Shaping a nanobody against an AraC family regulator

How can a binder grip a patch of helices and loops where a few hydrophobic side chains lie among many charged and polar ones? It must cover the former while giving partners to any polar groups it buries. That is the problem posed here by an AraC family transcriptional regulator from an unclassified Paenibacillus, possibly a single domain of it. All structures and outcomes below are computed rather than measured, and experiments might disagree.

Target sequence: MLATVYLSELEQQNERNTIYKVIQYVDREFRNKLKLQDLARQFHINSTYLGQLFRKQTGQGFSEYLNAKRIEEAKSLLKRTQLKISDIAVQVGFSNTDYFIDKFKLIVGVVPSVYKNENKNH

Starting nanobody: QVKLQQSGGGLVQPGGSLRLSCAASESISNNVLLGWYRQAPGNQRELVATINSDGDISYADSVKGRFTISRDNAKNTVYLQMNNLEPGDTAVYYCNLIRLLGGDDFNNYWGQGTQVTVSS

The predicted pose of the binder on its target:
């Protein structure tokens, strides 16, 4: 009885350790091409189940979380460099510049070119 | 699969200079965005400098005037010349190559990292 409860608790802790490792990997590697199926293979977990754990742990879907990380880096690059918008998109891991612009506007509220210029009026 | 072999790090006193090199296993002449990133302990990796195939160069504000990115296409090598080094420049430096594949696709490659330590 106690061994069965103990094993169930170890399994739950192992799941939490796995999802934390996946999140840390995404936070570090967001500039690279990341797909949920590839992460599932890398961390030896079912991809549907990993998606469920990811949403449970972060409150966001995998794609939403990844886009948010990439957009925060893009904001920093817009303020701290003179990179072209298309170069910023690729640098932060977007394969499509128009998709990047759409997601940037969705998350930030303005397109990247407007965001870049807002601080120049001061 | 592109391999990036870094060299040139080390220990230097404040005010000193170092030159980092990064040799690519493929041509860097076309359709690339080349860069240097750095990561200090406990910090996120941050962009230091970039150069694209057209020769457009950008620097982080923290290194402008002190660092120079350059490349030698014949040797498939990108360089980072670091002058007037400060303790705050202490980090692992990573070479980065983004190969643009046409359309909206790319591949992203990273070097192994090179330690730079500026000791007081």

Numbering runs sequentially along each chain, not by an antibody scheme. Every substitution is in the binder, and each mutant is compared with the working design, the best one so far.

1. Q: Asn108, in CDR3, hydrogen-bonds to target Asn32 and the backbone of target Arg31. Is predicted binding preserved, improved or reduced following N108R? A: Improved, and this mutant becomes the working design. Arg108 hydrogen-bonds to the backbones of target Arg31, Val90 and Gln91, and rests against Arg31 and Gln91. Its reach and multiple donors probably let it link carbonyls from separate stretches of the target.

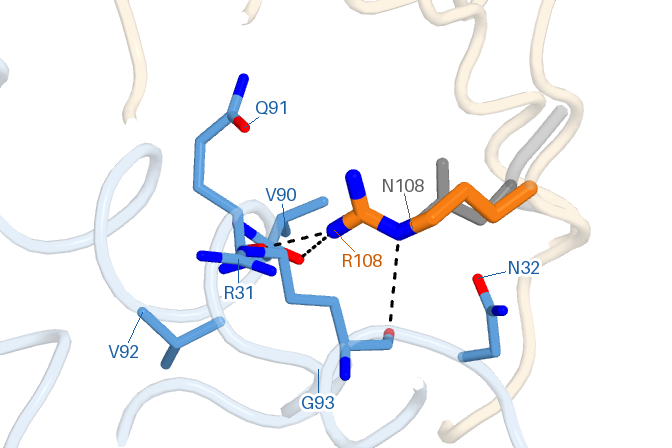
N108R, with the old side chain gray, the new one orange, and target residues, including Arg31, Val90 and Gln91, blue. Throughout, dashed lines are the polar contacts of just the one model drawn; the text follows the consensus of the predictions, so the two can differ.

2. Q: In CDR3, Asp104 hydrogen-bonds to target Ser95 and Asn96, while Asp105 forms a salt bridge with target Lys33. Does the D104E, D105E mutant lose or gain predicted affinity? A: It loses affinity and is set aside. The glutamates keep the same contacts, so these offer no explanation. Longer side chains may cost more to hold still.

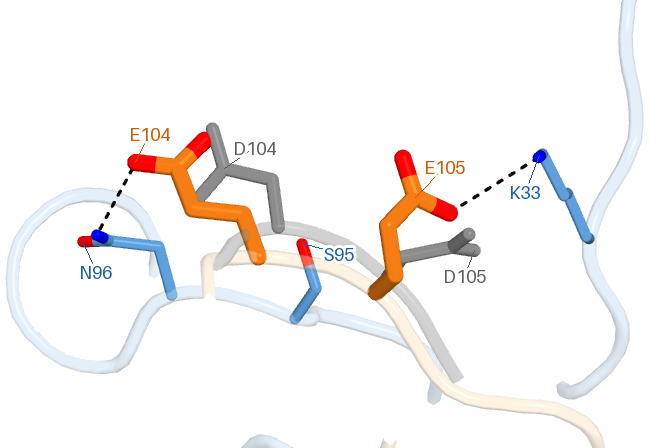
D104E and D105E with target Lys33, Ser95 and Asn96.

3. Q: Phe106, in CDR3, lies against target Gly93 and Ser95, and its backbone hydrogen-bonds to target Lys33. What do you predict F106N does to target engagement? A: Probably weaker engagement, so Phe106 stays. Asn106 keeps only the Ser95 contact, although binder Leu33 now meets target Val90. A small amide likely covers this loop less well than a flat ring.

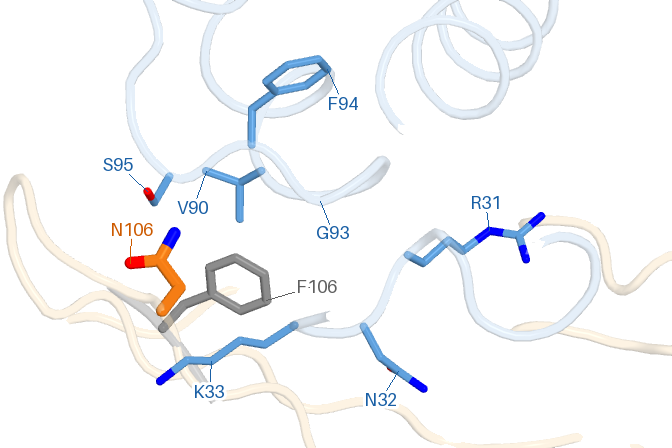
F106N with target Lys33, Gly93 and Ser95.

4. Q: Asp56, in CDR2, only grazes target Lys84. Is predicted binding preserved, improved or reduced following D56I? A: Reduced, and Asp56 is kept. Ile56 finds no lasting contact with the target. Even a loosely placed carboxylate may benefit from a nearby lysine, an attraction isoleucine cannot offer.

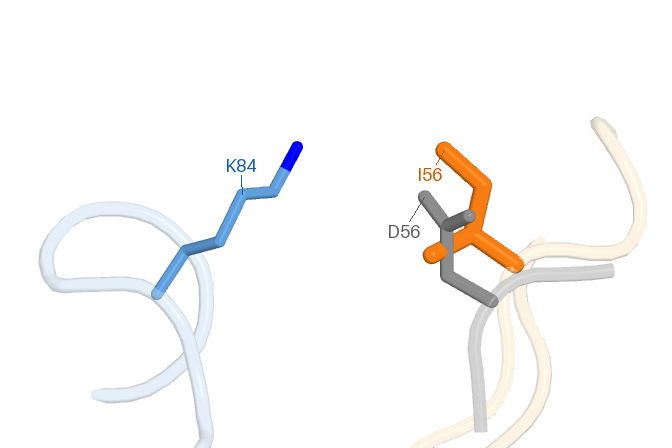
D56I with target Lys84.

5. Q: Leu33, in CDR1, rests on target Asp87 and Gln91. Does the L33I mutant lose or gain predicted affinity? A: It gains affinity and becomes the working design. Ile33 only brushes target Val90 and Gln91. Binder Asp61 gains a salt bridge to target Lys120 and Asp104 settles against target Ser95, while Ile98, Leu100 and Phe106 each lose some contact. This mixed exchange does not clearly explain the gain.

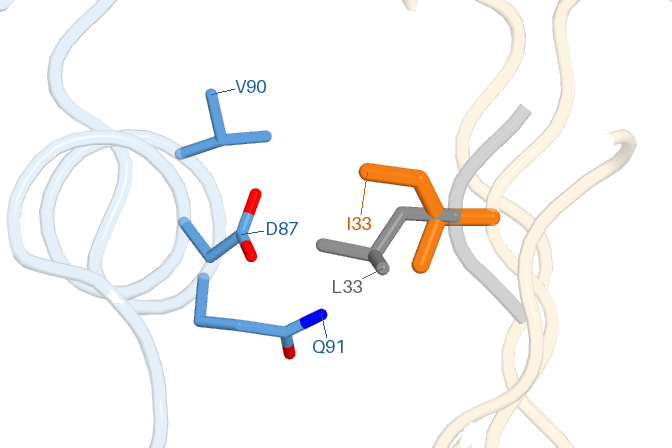
L33I with target Asp87, Val90 and Gln91.

6. Q: Ser58, in CDR2, sits against target Leu83. What do you predict S58Y does to engagement? A: Probably much weaker engagement, so Ser58 stays. Tyr58 touches target Gln82 as well as Leu83, and Phe106 regains its backbone bond to target Lys33. However, Asp61 loses its salt bridge and Asp104 loosens from target Ser95 and Asn96. The bulky ring may shift how the binder sits.

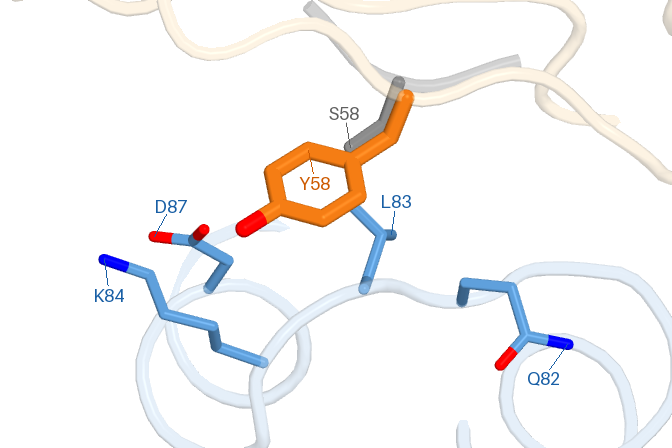
S58Y with target Gln82 and Leu83.

7. Q: Arg108 bonds to the backbones of target Arg31, Val90 and Gln91. Is predicted binding preserved, improved or reduced following R108Y? A: Greatly reduced, and the mutant is dropped. It yields no reliable bound structure, so its contacts cannot be read. A rigid ring with a single hydroxyl presumably cannot replace arginine's spread of donors.

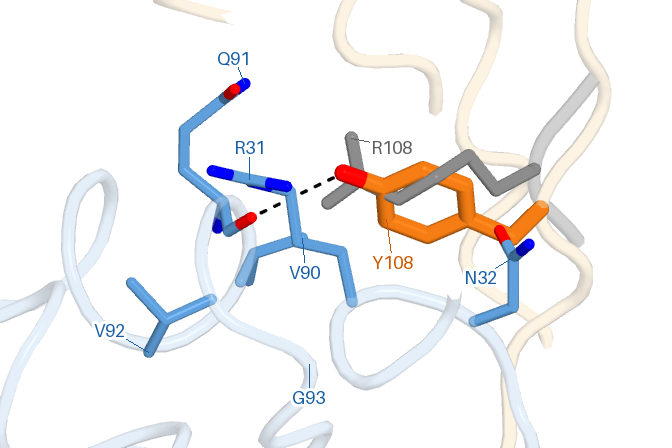
R108Y with target Arg31, Val90 and Gln91.

8. Q: Asp105 pairs with target Lys33. Does the D105Y mutant lose or gain predicted affinity? A: It loses affinity, so Asp105 remains. Tyr105 merely skims target Ser95, and the bridge from binder Asp61 to target Lys120 also disappears. Losing the charge pair with Lys33 is a likely cost, with little packing in return.

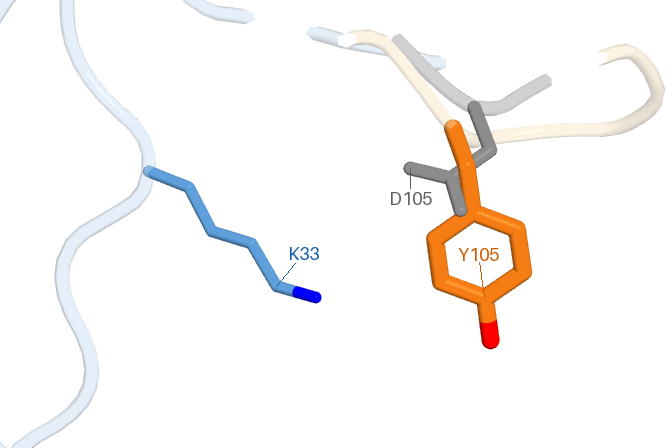
D105Y with target Lys33.

9. Q: Ser58 touches target Leu83, while Asp104 lies against and hydrogen-bonds to target Ser95 and Asn96. What do you predict S58Y with D104G does to engagement? A: Probably much weaker engagement, and neither is kept. Tyr58 still meets Leu83 and Phe106 regains its bond to target Lys33, but Gly104 hardly reaches its former partners. S58Y alone already brings a large predicted loss, so the glycine's share is unclear.

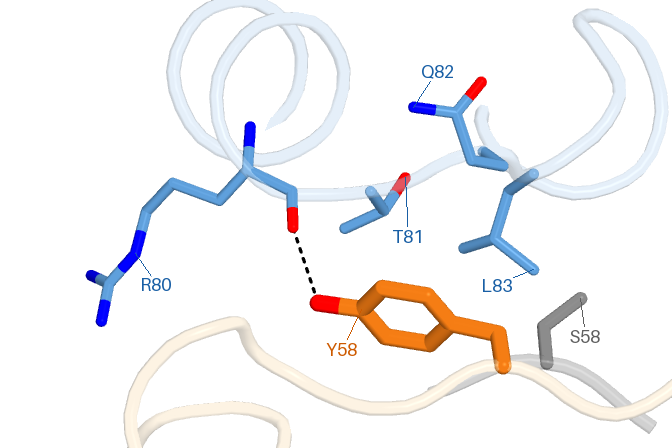
S58Y, from the mutant also carrying D104G, with target Arg80, Thr81, Gln82 and Leu83.

10. Q: Arg108 rests on target Arg31 and Gln91 while bonding to the target's backbone. Is predicted binding preserved, improved or reduced following R108H? A: Greatly reduced, so Arg108 stays. His108 keeps that packing and bonds to target Asn32 and the Val90 backbone, but misses the Arg31 and Gln91 backbones. Binder Trp110 also loses its bond to Asn32, and Asp61 its salt bridge. Histidine seems too short, with too few donors, to span the site.

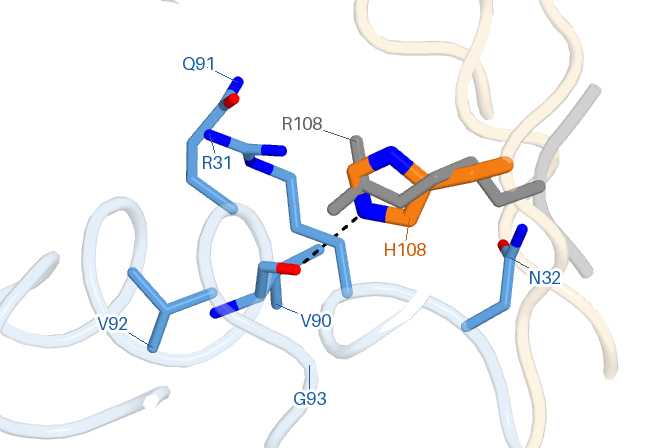
R108H with target Arg31, Asn32, Val90 and Gln91.

11. Q: Ile33 lightly touches target Val90 and Gln91, and Thr50, in CDR2, lightly touches target Leu83 and Gln91. Does the I33Y, T50S mutant lose or gain predicted affinity? A: It gains affinity, and both substitutions enter the working design. Tyr33 hydrogen-bonds to target Asp87 and lies against Asp87 and Val90, while Ser50 stays marginal. Binder Asn52 now bonds to Asp87 too, and Phe106 recovers its bond to target Lys33. Giving the carboxylate these donors plausibly helps, though this mutant cannot separate the two substitutions.

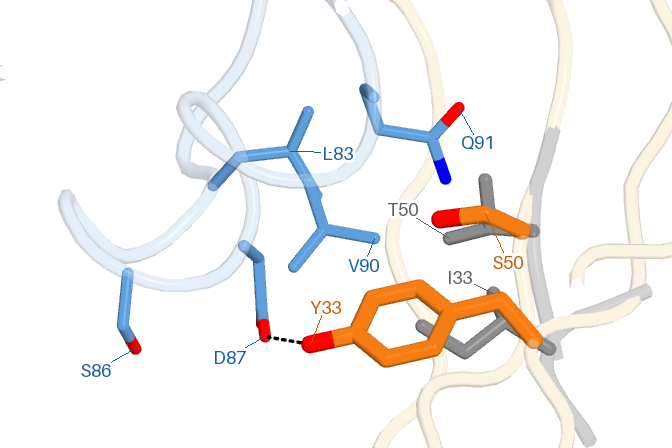
I33Y and T50S with target Leu83, Asp87, Val90 and Gln91.

12. Q: Phe106 covers target Gly93 and Ser95, and Arg108 bonds to the backbones of target Arg31, Val90 and Gln91. What do you predict F106Y with R108D does to engagement? A: Probably much weaker engagement, and both are discarded. No dependable bound arrangement emerges. Aspartate cannot donate hydrogen bonds to carbonyls, which fits the other results at 108, but Tyr106 may also contribute.

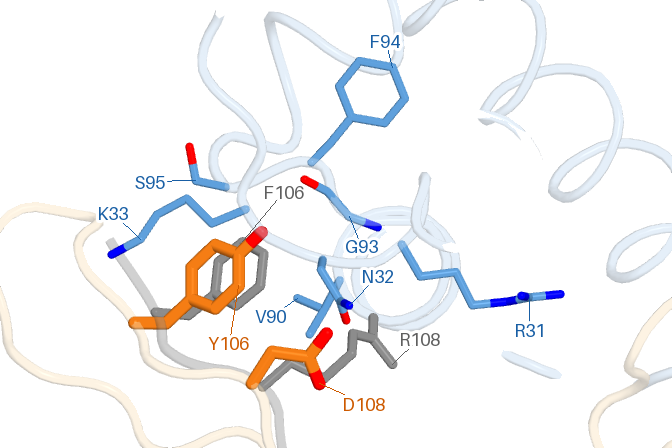
F106Y and R108D, laid onto the earlier design's pose, with target Arg31, Val90, Gly93 and Ser95.

13. Q: Ile98, in CDR3, rests on target Val90 and Gln91. Is predicted binding preserved, improved or reduced following I98F? A: Roughly preserved, and the working design keeps Ile98. Phe98 holds Val90 but gives up Gln91, while binder Leu100 reaches target Ser95 and Phe106 reaches target Asn32. These changes may simply offset one another.

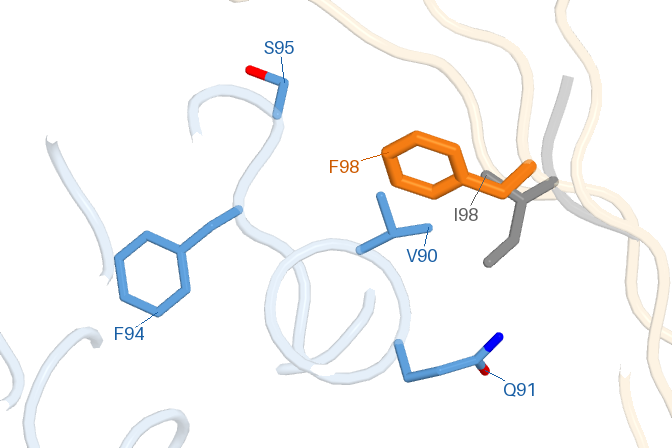
I98F with target Val90, Gln91 and Ser95.

14. Q: Tyr33 and the CDR2 residue Asn52 both hydrogen-bond to target Asp87. Does the Y33M, N52R mutant lose or gain predicted affinity? A: It loses affinity and is not kept. Met33 touches Asp87 and target Gln91 without a hydrogen bond. Arg52 forms a salt bridge with Asp87 but lies near target Lys84, and binder Asp56 now sits close to Asp87. Repulsion between like charges and the missing hydroxyl could each outweigh the new bridge.

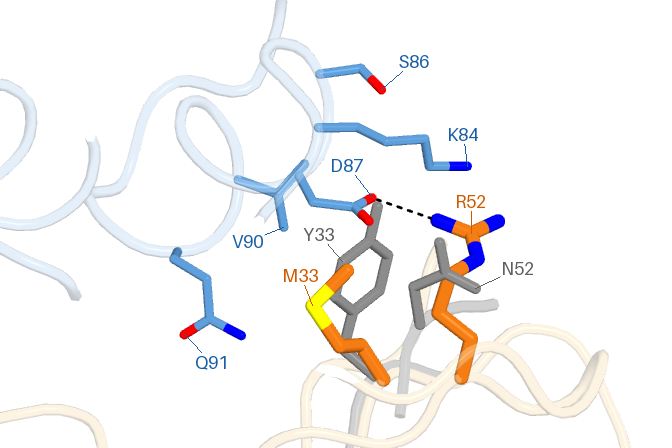
Y33M and N52R with target Lys84, Asp87 and Gln91.

15. Q: Ser58 contacts target Leu83, and Asn107, in CDR3, hydrogen-bonds to target Lys33. What do you predict S58Y with N107G does to engagement? A: Probably much weaker engagement, so both are rejected. Tyr58 stays on Leu83, while Gly107 holds no stable contact. Binder Asn52 no longer packs against target Asp87, and Asp56 approaches that like charge. Tyrosine's bulk is again a suspect, leaving the cost of N107G uncertain.

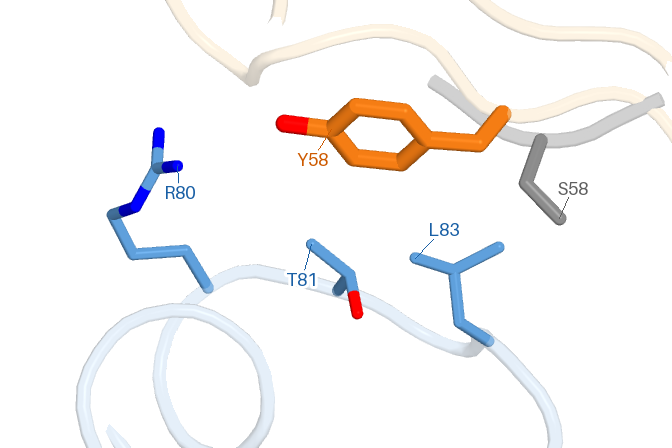
S58Y, from the mutant also carrying N107G, with target Arg80, Thr81 and Leu83.

16. Q: Asp104 bonds to target Ser95 and Asn96, while Phe106 covers target Gly93 and Ser95 and bonds to target Lys33. Is predicted binding preserved, improved or reduced following D104E with F106K? A: Greatly reduced, and neither is carried forward. Glu104 merely rests on Ser95. Lys106 touches target Val90 and Ser95 and bonds to the target's Phe94 and Ser95 backbones, but the Gly93 and Lys33 contacts vanish, as does Arg108's bond to target Arg31. Either substitution could be unsettling CDR3.

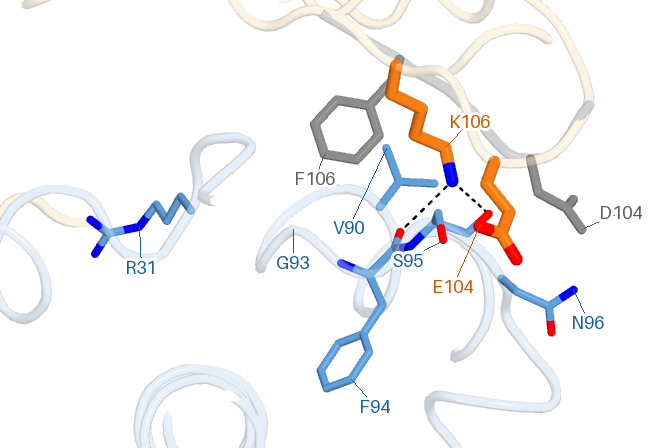
D104E and F106K with target Val90, Phe94, Ser95 and Asn96.

17. Q: Tyr33 lies against target Asp87 and Val90 and hydrogen-bonds to Asp87. Does the Y33L mutant lose or gain predicted affinity? A: It loses a great deal, so Tyr33 stays. Leu33 touches target Asp87, Val90 and Gln91, and binder Leu100 reaches Val90, but the hydrogen bond is gone and Asn52 no longer packs against Asp87. This single substitution shows that tyrosine matters in the model, probably because it satisfies the carboxylate it covers.

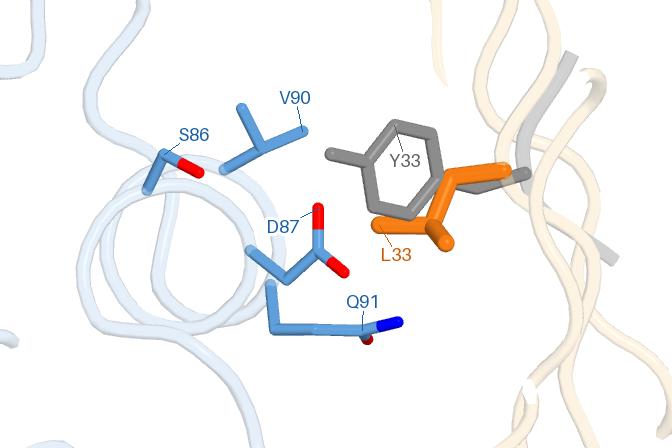
Y33L with target Asp87, Val90 and Gln91.

18. Q: In CDR2, Ser58 touches target Leu83, and Tyr59 skims target Arg80, Thr81 and Gln82. What do you predict S58F with Y59N does to engagement? A: Probably weaker engagement, and the working design is unchanged. Phe58 meets target Thr81 and Leu83, while Asn59 makes no consistent contact. The result fits a dislike of rings at 58, but losing Tyr59 may also matter.

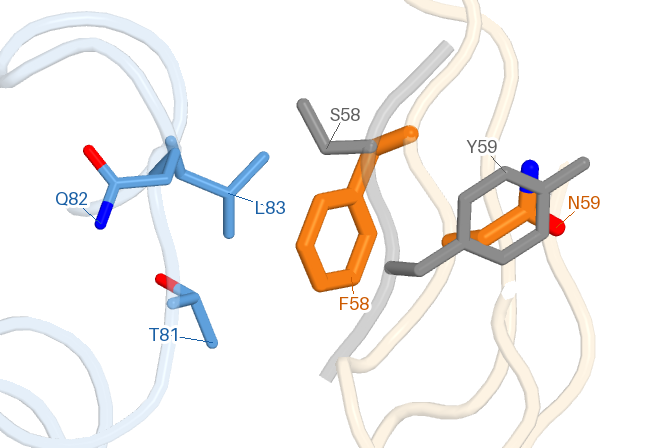
S58F and Y59N with target Thr81, Gln82 and Leu83.

The best design overall is mutant 11, which differs from the start by L33Y, T50S and N108R. Its predicted binding is far better than the starting nanobody's, and its interface is modelled with confidence.

Final nanobody: QVKLQQSGGGLVQPGGSLRLSCAASESISNNVYLGWYRQAPGNQRELVASINSDGDISYADSVKGRFTISRDNAKNTVYLQMNNLEPGDTAVYYCNLIRLLGGDDFNRYWGQGTQVTVSS

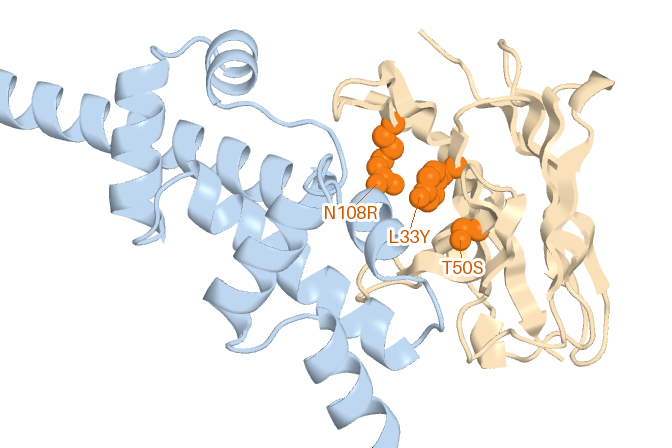
The whole final complex, with the target pale blue, the binder pale orange and the side chains that differ from the start as orange spheres.

What does this target want from a binder? The predictions favor well-placed hydrogen-bond donors: arginine at 108 for the backbones of target Arg31, Val90 and Gln91, and tyrosine at 33, alongside Asn52, for target Asp87. They favor phenylalanine at 106 over target Gly93 and Ser95, and aspartates at 56, 104 and 105 facing target Lys84, Asn96 and Lys33, respectively. Position 98 accepts either isoleucine or phenylalanine against target Val90, while 58 does best as the small serine beside target Leu83.

The modelled interface also uses residues never varied here: binder Tyr37, Arg45 and Trp110 around target Arg31, Glu46 and Asp61 at target Arg80, and Leu47 on target Leu77.

The predictions argue against aromatic rings at 58, replacing Arg108 or Tyr33, trading the ring at 106 for a polar side chain, and removing the acids at 56 or 105. More tentatively, since these substitutions come only in pairs, they disfavor lengthening Asp104 and Asp105 or placing a positive charge beside target Lys84. Touching more of this target is not enough; the favored side chains suit the polar groups they cover.